Engineering a nanobody against a tetratricopeptide repeat protein

The target was a tetratricopeptide repeat protein from Gammaproteobacteria, and the sequence used may represent a single domain of it. The binding site lay across its helices, on a surface that mixed aromatic, polar and charged side chains.

Target sequence: MDTIIKQAIELRKEAKYQESRDLLATLLDDEKYAAKAHLHIAWSYDNQGKEQQAIEHYVLSLSGVLSSVERFDALFGLASTYRSLGLYAEALSYFEQTK

Starting nanobody: QVQLQESGGGLVQAGGSLRLSCAAAGRTDSIDAVGWFRQAPGKEREFVGTMDWGVDSTYYADSVKGRFIISRDNAKNTVYLQMNSLKPEDTAVYYCAAAKIPSFFSDRYNYWGQGTQVTVSS

Predicted starting complex, target first:
Amino acid sequence: MDTIIKQAIELRKEAKYQESRDLLATLLDDEKYAAKAHLHIAWSYDNQGKEQQAIEHYVLSLSGVLSSVERFDALFGLASTYRSLGLYAEALSYFEQTK
Amino acid sequence: QVQLQESGGGLVQAGGSLRLSCAAAGRTDSIDAVGWFRQAPGKEREFVGTMDWGVDSTYYADSVKGRFIISRDNAKNTVYLQMNSLKPEDTAVYYCAAAKIPSFFSDRYNYWGQGTQVTVSS
Repeated sequence: MDTIIKQAIELRKEAKYQESRDLLATLLDDEKYAAKAHLHIAWSYDNQGKEQQAIEHYVLSLSGVLSSVERFDALFGLASTYRSLGLYAEALSYFEQTK
Repeated sequence: QVQLQESGGGLVQAGGSLRLSCAAAGRTDSIDAVGWFRQAPGKEREFVGTMDWGVDSTYYADSVKGRFIISRDNAKNTVYLQMNSLKPEDTAVYYCAAAKIPSFFSDRYNYWGQGTQVTVSS
């Protein structure tokens, strides 16, 4: 499981975004890792500027089990992505939750 | 596209203070956050603190809370790390990194400085 996450990170760094997401998708049925996998999928979409897909996965990650630092990053990512879409009220709401 | 340069490192006695600078040049409108990371010999790079000036917030690792303060000078495109009450375990190479979104995770930062050495002697 940790090996899959590490491989997905390396694929994203190489701009192999779909390959990274395909690898992460193998974790989505595992309750223990699903939220973390969604977070990394969201980061992959964010890097491509695919805001709507990133939002969907940030929201899914926040509904599951995340460490406090992972939750912080999910909230910042979600807020920043809403801000990029011009949805400032939503962005502000999520930024406030990081405090 | 964004270049970062750390400065201000050096040798200091325990209990002392140092102020690091992270000067940004280039397309600085493409970033809204700076993170500070450090790497001690033989250890992995670890998070120190981050600042997001889009919402004017800062966050710190527990090991430095209350001792380190991040601030920014908009006119100079420079972010500072004020390090107070320094301990030998703060000895490391300190890196600044920049991104659009702040993060606790180093792999989320797009631009990195070359690092500046901080050595705290007992």

Residues are numbered sequentially along each chain, without an antibody numbering scheme. None of these binders was made or tested, so every structure and binding effect is a prediction. Each candidate was built on the current lead, initially the starting nanobody, which could not be placed on the target with confidence.

The first candidate carried S103E and D107Q in the binder's third complementarity-determining loop, CDR3. Its predicted hold on the target was looser. The mutations added a negative charge at one position and removed one at another, but neither parent nor variant had a reliable binding mode, so contacts could not explain the difference. The starting sequence was kept.

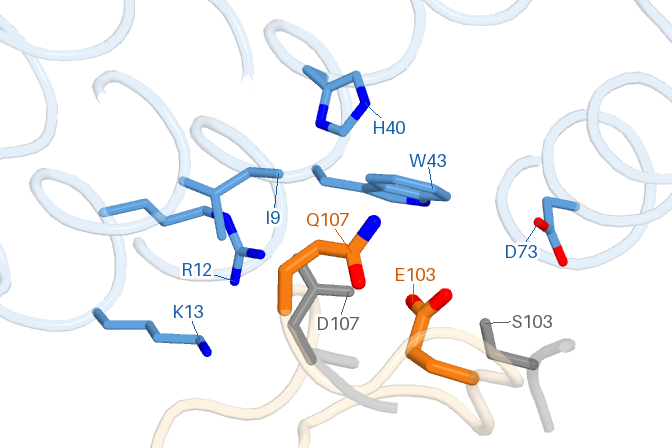
Binder mutations D107Q and S103E near target R12, W43 and D73, with old side chains in gray, new ones in orange and target residues in blue. Each close-up shows one of several predicted models, with close polar atoms joined by dashes; the text follows the consensus of the predictions, so the two can differ.

The next candidate combined I101R and F104A, also in CDR3. The model suggested that the pair greatly enhanced recognition of the target, and a defined binding mode emerged. Binder R101 lay against target D46, S80 and T81, forming a salt bridge with D46 and hydrogen bonds to T81 and S84, although it sat near the like charge of target R83. Isoleucine can make none of these polar bonds. Binder A104 hydrogen-bonded through its backbone to target D73. The two contributions could not be separated, and both mutations entered the current lead.

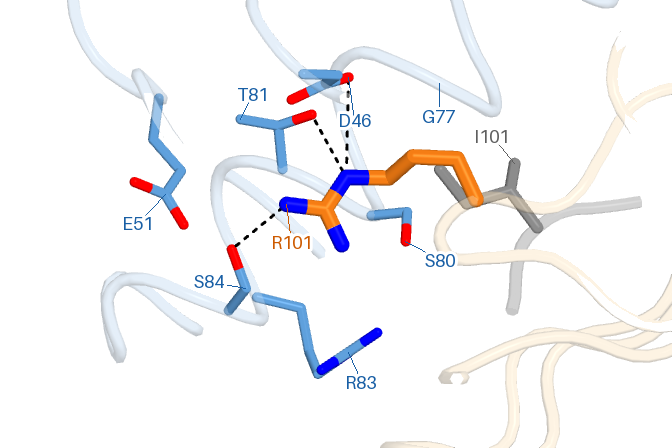
Binder I101R among target D46, S80, T81, R83 and S84.

T58L in CDR2, together with S103H in CDR3, was computed to be highly unfavorable for binding. Binder T58 had only grazed target F76, whereas S103 had hydrogen-bonded to target D73. The variant could no longer be placed reliably. A histidine ring may have been too bulky beside D73, though the leucine could also have contributed. Neither was retained.

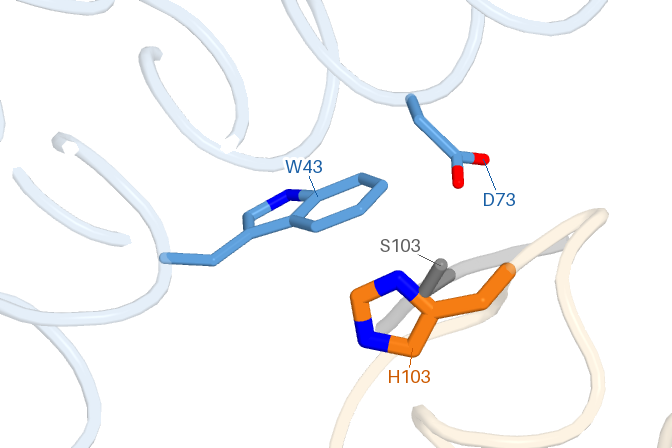
Binder S103H beside target W43 and D73.

The CDR3 pair R101E and F105L was expected to weaken the complex. Binder E101 touched target F76 and hydrogen-bonded to S80, but lacked the arginine's salt bridge to D46, an acid that would tend to repel glutamate. Binder F105 had covered target W43, V69, E70 and D73, while leucine reached only W43. The nanobody shifted, and its D32 lost a salt bridge to target R83. The current lead stood.

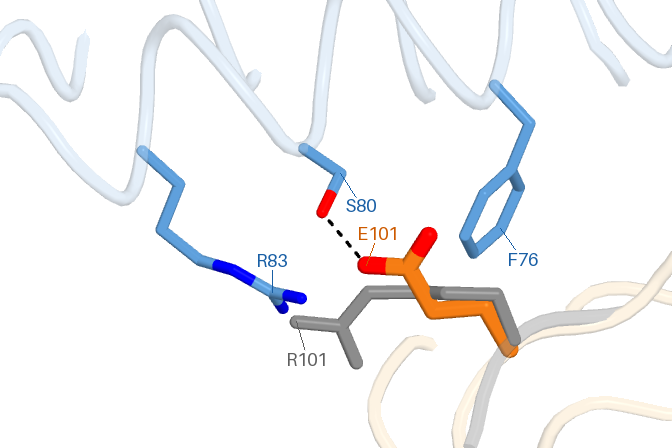
Binder R101E near target F76, S80 and R83, with the old binder laid onto the new pose.

Introducing P102L into CDR3 left the predicted affinity about the same. The proline had rested on target F76 and S80, and the leucine lay on F72 and F76. Binder D52 and V55 also gained contact with F76, but the bonds from binder D32 to target R83 and from binder D52 to target S80 disappeared. Added nonpolar packing may have offset the polar losses. Proline was kept.

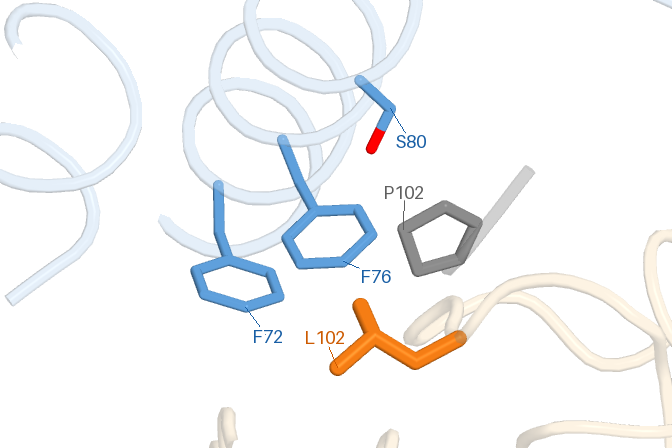
Binder P102L beside target F72, F76 and S80.

In CDR2, V55M with S57L strengthened binding in the model. Binder V55 had touched target R83 and F95; methionine kept R83 and reached Y88 and L92 instead of F95. Binder L57 met the same target rings as the serine, F76 and F95, but offered them a larger nonpolar surface. Better coverage of this hydrophobic patch probably outweighed the loss of a salt bridge between binder D107 and target R12. Both mutations joined the current lead.

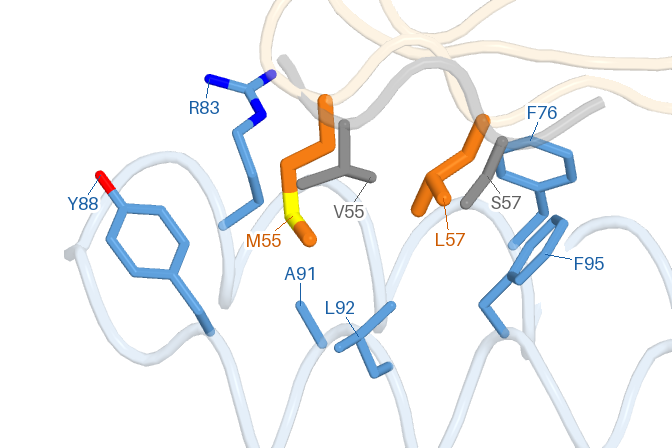
Binder V55M and S57L with target F76, R83, Y88, L92 and F95.

With G54S in CDR2 and F105L in CDR3, the predicted hold became much looser. Binder G54 had barely reached target R83, and the serine made a backbone hydrogen bond to it. This time L105 kept all the phenylalanine's partners. However, binder D32 lost its salt bridge to R83, and binder D52 left target F76. The serine may have disturbed the arrangement around R83, but the contacts did not clearly account for so large a decline. The pair was discarded.

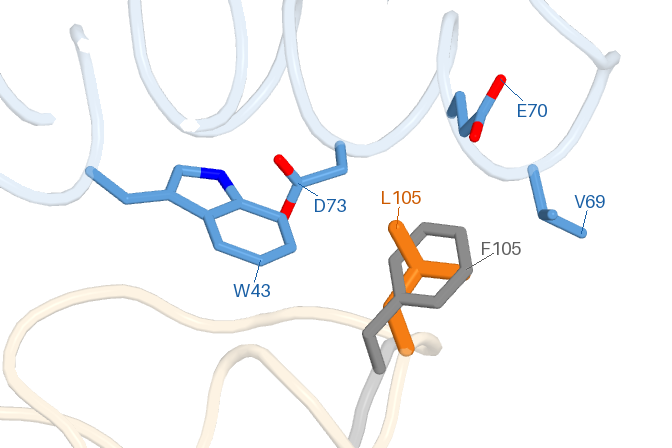
Binder F105L beside target W43, V69, E70 and D73.

For D32N in CDR1 with T50R in CDR2, the model suggested severely hindered recognition. Asparagine resembles aspartate in shape but has no charge, and the salt bridge from binder position 32 to target R83 dwindled to a glancing contact. Binder R50 touched target F76, as the threonine had, but brought bulk and charge to a nonpolar ring. Binder D52 also lost its hold on target F76 and S80. A new salt bridge from binder K100 to target D46 evidently did not compensate, and the current lead was unchanged.

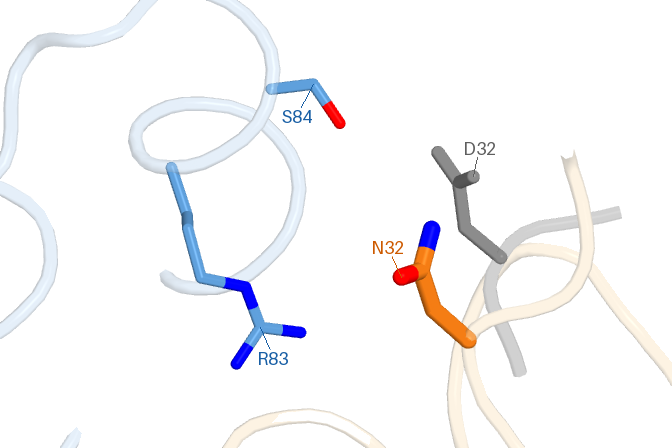
Binder D32N near target R83 and S84.

R101Y, alone in CDR3, was computed to be strongly unfavorable for binding. The tyrosine still lay against target D46 and S80 and hydrogen-bonded to S84, but it gave up the salt bridge to D46 and the bond to T81. The links from binder D32 to target R83 and binder D52 to target S80 went too. Filling the space was apparently insufficient without arginine's charge and hydrogen-bonding reach. Arginine was kept.

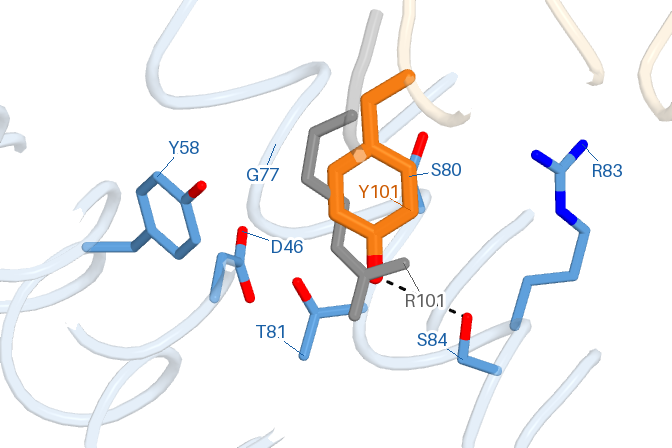
Binder R101Y among target D46, S80, T81, R83 and S84.

Pairing R101Y with P102G was expected to weaken the complex considerably. Binder Y101 now touched target S80 and S84 without its hydrogen bond or any contact with D46. Glycine only brushed target F76, where proline had packed against both F76 and S80, and it may also have loosened the loop. Because tyrosine alone had already been costly, the glycine's share was uncertain. Neither was carried forward.

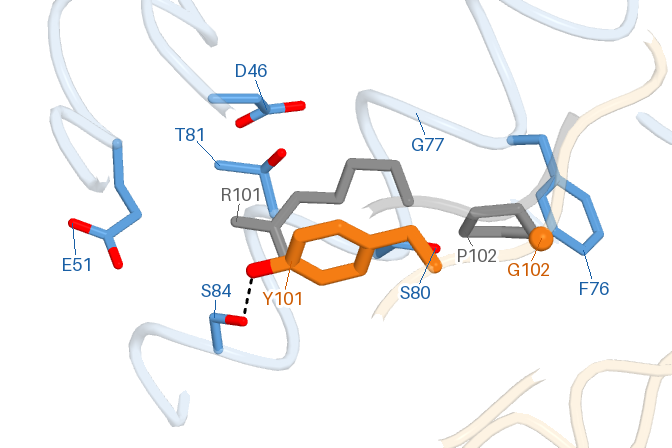
Binder R101Y and P102G with target D46, F76, S80 and S84.

Introducing F105N and D107E into CDR3 increased the predicted affinity. Binder N105 retained only target W43 from the phenylalanine's partners, while E107 preserved the aspartate's packing on target I9 and backbone hydrogen bond to R12. The gains lay nearby, where binder K100 met target N47 and binder N110 hydrogen-bonded to target R12. A small polar residue may have suited the neighborhood of the acidic target residues E70 and D73, though neither mutation was isolated. Both entered the current lead.

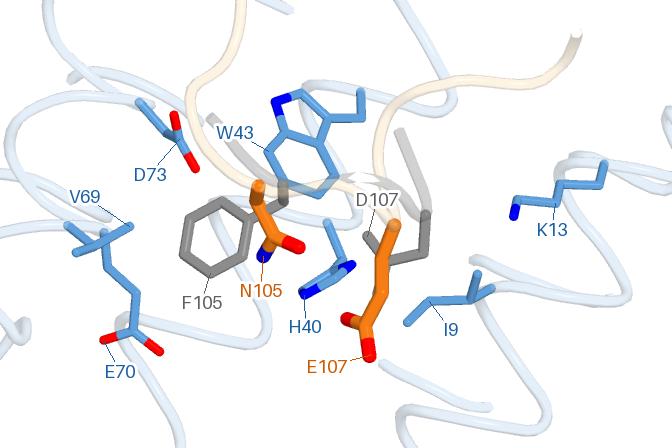
Binder D107E and F105N near target I9, W43, E70 and D73.

D32N in CDR1 with Y109W in CDR3 sharply weakened binding in the model. Binder N32 made no stable contact in place of the salt bridge to target R83, and W109 did not sustain even the tyrosine's slight contact with target K13. The nanobody shifted, and CDR2 lost interactions with target F76, S80 and Y88. The missing charge was a plausible cause, although the larger ring could have contributed. Both mutations were dropped.

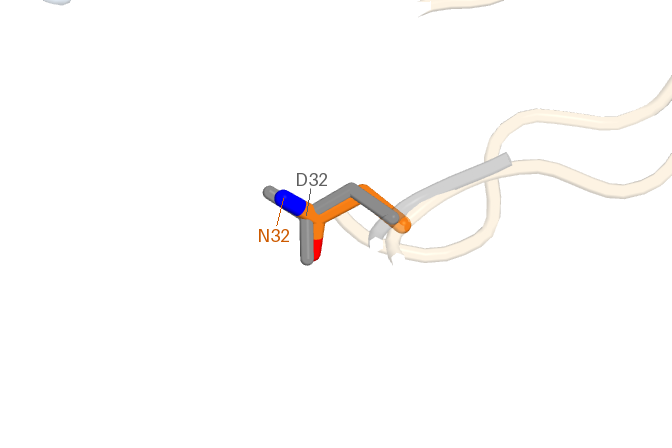
Binder D32N, with the old binder laid onto the new pose and no target residue close enough to be drawn.

Combining D32N in CDR1 with D52A in CDR2 made the predicted hold far looser. Both binder aspartates had formed salt bridges with target R83, and D52 had also touched F76 and hydrogen-bonded to S80. Neither replacement engaged the target steadily, and binder M55 left target Y88 and L92. The acids thus seemed to help position CDR2 over the hydrophobic patch, and they were retained.

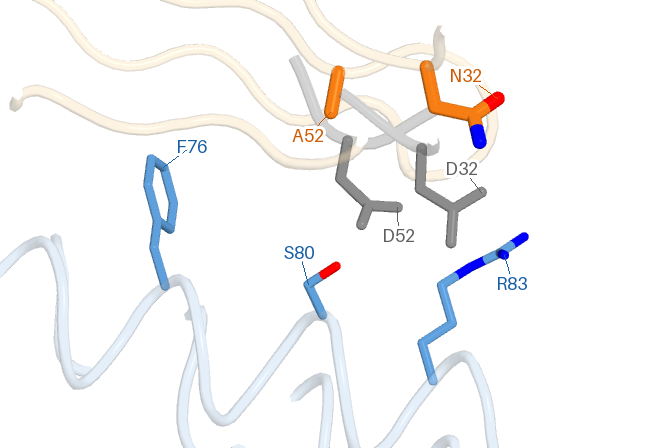
Binder D52A and D32N near target F76, S80 and R83.

The model suggested that S103A, alone in CDR3, enhanced recognition. The serine's hydrogen bond to target D73 gave way to simple packing by alanine, while binder N105 gained a backbone hydrogen bond to the same aspartate. The hydroxyl was therefore dispensable, and removing it may have let the loop settle more closely around D73. This candidate became the current lead.

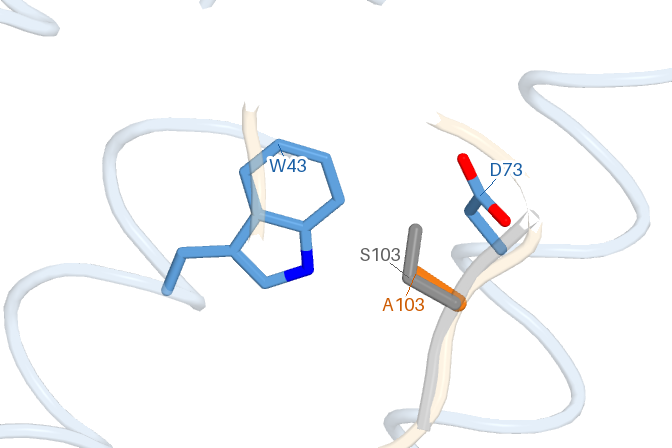
Binder S103A beside target W43 and D73.

R108D in CDR3 was computed to be very unfavorable for binding. Binder R108 had packed on target W43 and hydrogen-bonded to N47, despite lying near the positive R12. Aspartate kept contact with W43 and formed a salt bridge with R12, but lost N47 and approached the negative target D73. Binder A103 also left D73, and binder E107 left target I9 and R12. Relieving one repulsion had apparently created another and unsettled the loop, so arginine stayed.

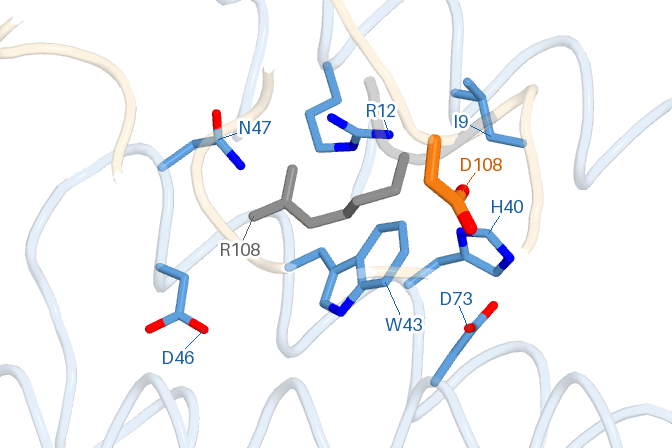
Binder R108D among target R12, W43, N47 and D73.

The reversion M55V in CDR2, with R101Y in CDR3, was expected to weaken the complex greatly. No dependable binding mode remained. The mutations removed both the methionine that reached target Y88 and L92 and the arginine that bridged to target D46. The result agreed with the earlier cost of R101Y, leaving the valine's role unresolved. The current lead was kept.

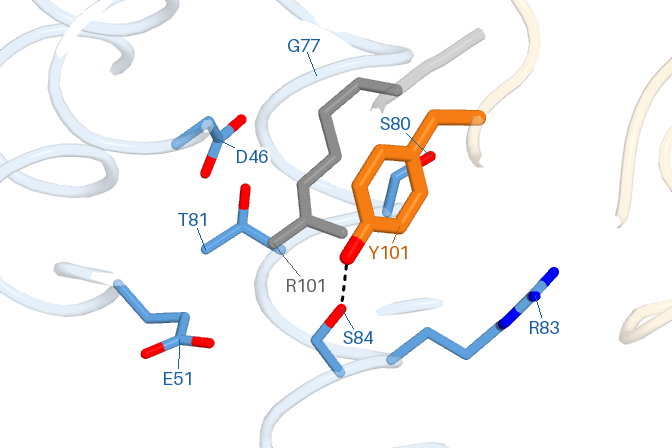
Binder R101Y with target D46, S80, T81 and S84.

Introducing A103K and N105Y into CDR3 markedly decreased the predicted affinity. Binder A103 had packed on target D73 and N105 had bonded to it through the backbone, but the variant could not be positioned with confidence. Although lysine might have attracted the aspartate, both replacements were larger and may have crowded the loop. Neither was adopted.

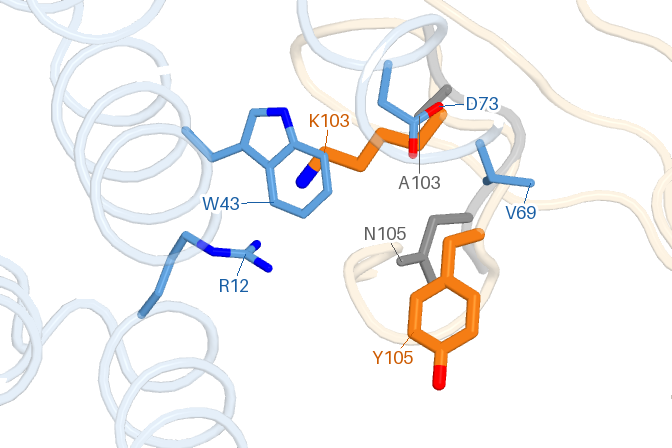
Binder N105Y and A103K near target W43, V69 and D73, with the variant laid onto the earlier design's pose.

The best design overall carried V55M, S57L, I101R, S103A, F104A, F105N and D107E. It had a confidently modelled interface and was predicted to bind far better than the starting nanobody.

Final nanobody: QVQLQESGGGLVQAGGSLRLSCAAAGRTDSIDAVGWFRQAPGKEREFVGTMDWGMDLTYYADSVKGRFIISRDNAKNTVYLQMNSLKPEDTAVYYCAAAKRPAANSERYNYWGQGTQVTVSS

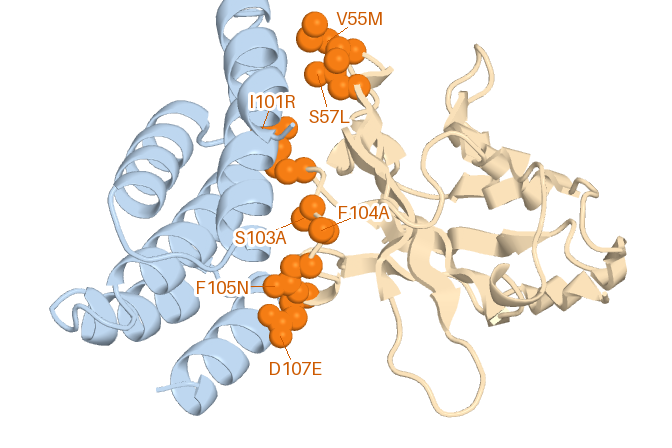
The final complex, with the target in pale blue, the binder in pale orange and side chains that differ from the start as orange spheres.

For this target, the predictions favored arginine at binder position 101, reaching target D46, T81 and S84, and aspartates at 32 and 52 facing target R83. They favored nonpolar side chains over the hydrophobic patch: binder M55 on target Y88 and L92, L57 on F76 and F95, and proline, or about equally leucine, at 102 on F76. Around target D73 they favored compact residues, with binder A103 packing against it and the backbones of A104 and N105 supplying hydrogen bonds. Binder E107, R108 and N110 completed the interface along target I9, R12, W43 and N47.

The clearest substitutions to avoid were tyrosine at binder position 101 and aspartate at 108, each predicted to be costly on its own. The predictions also argued against glutamate at 101, neutralizing the acids that face target R83 and placing larger side chains at 103, although that evidence came only from paired mutations.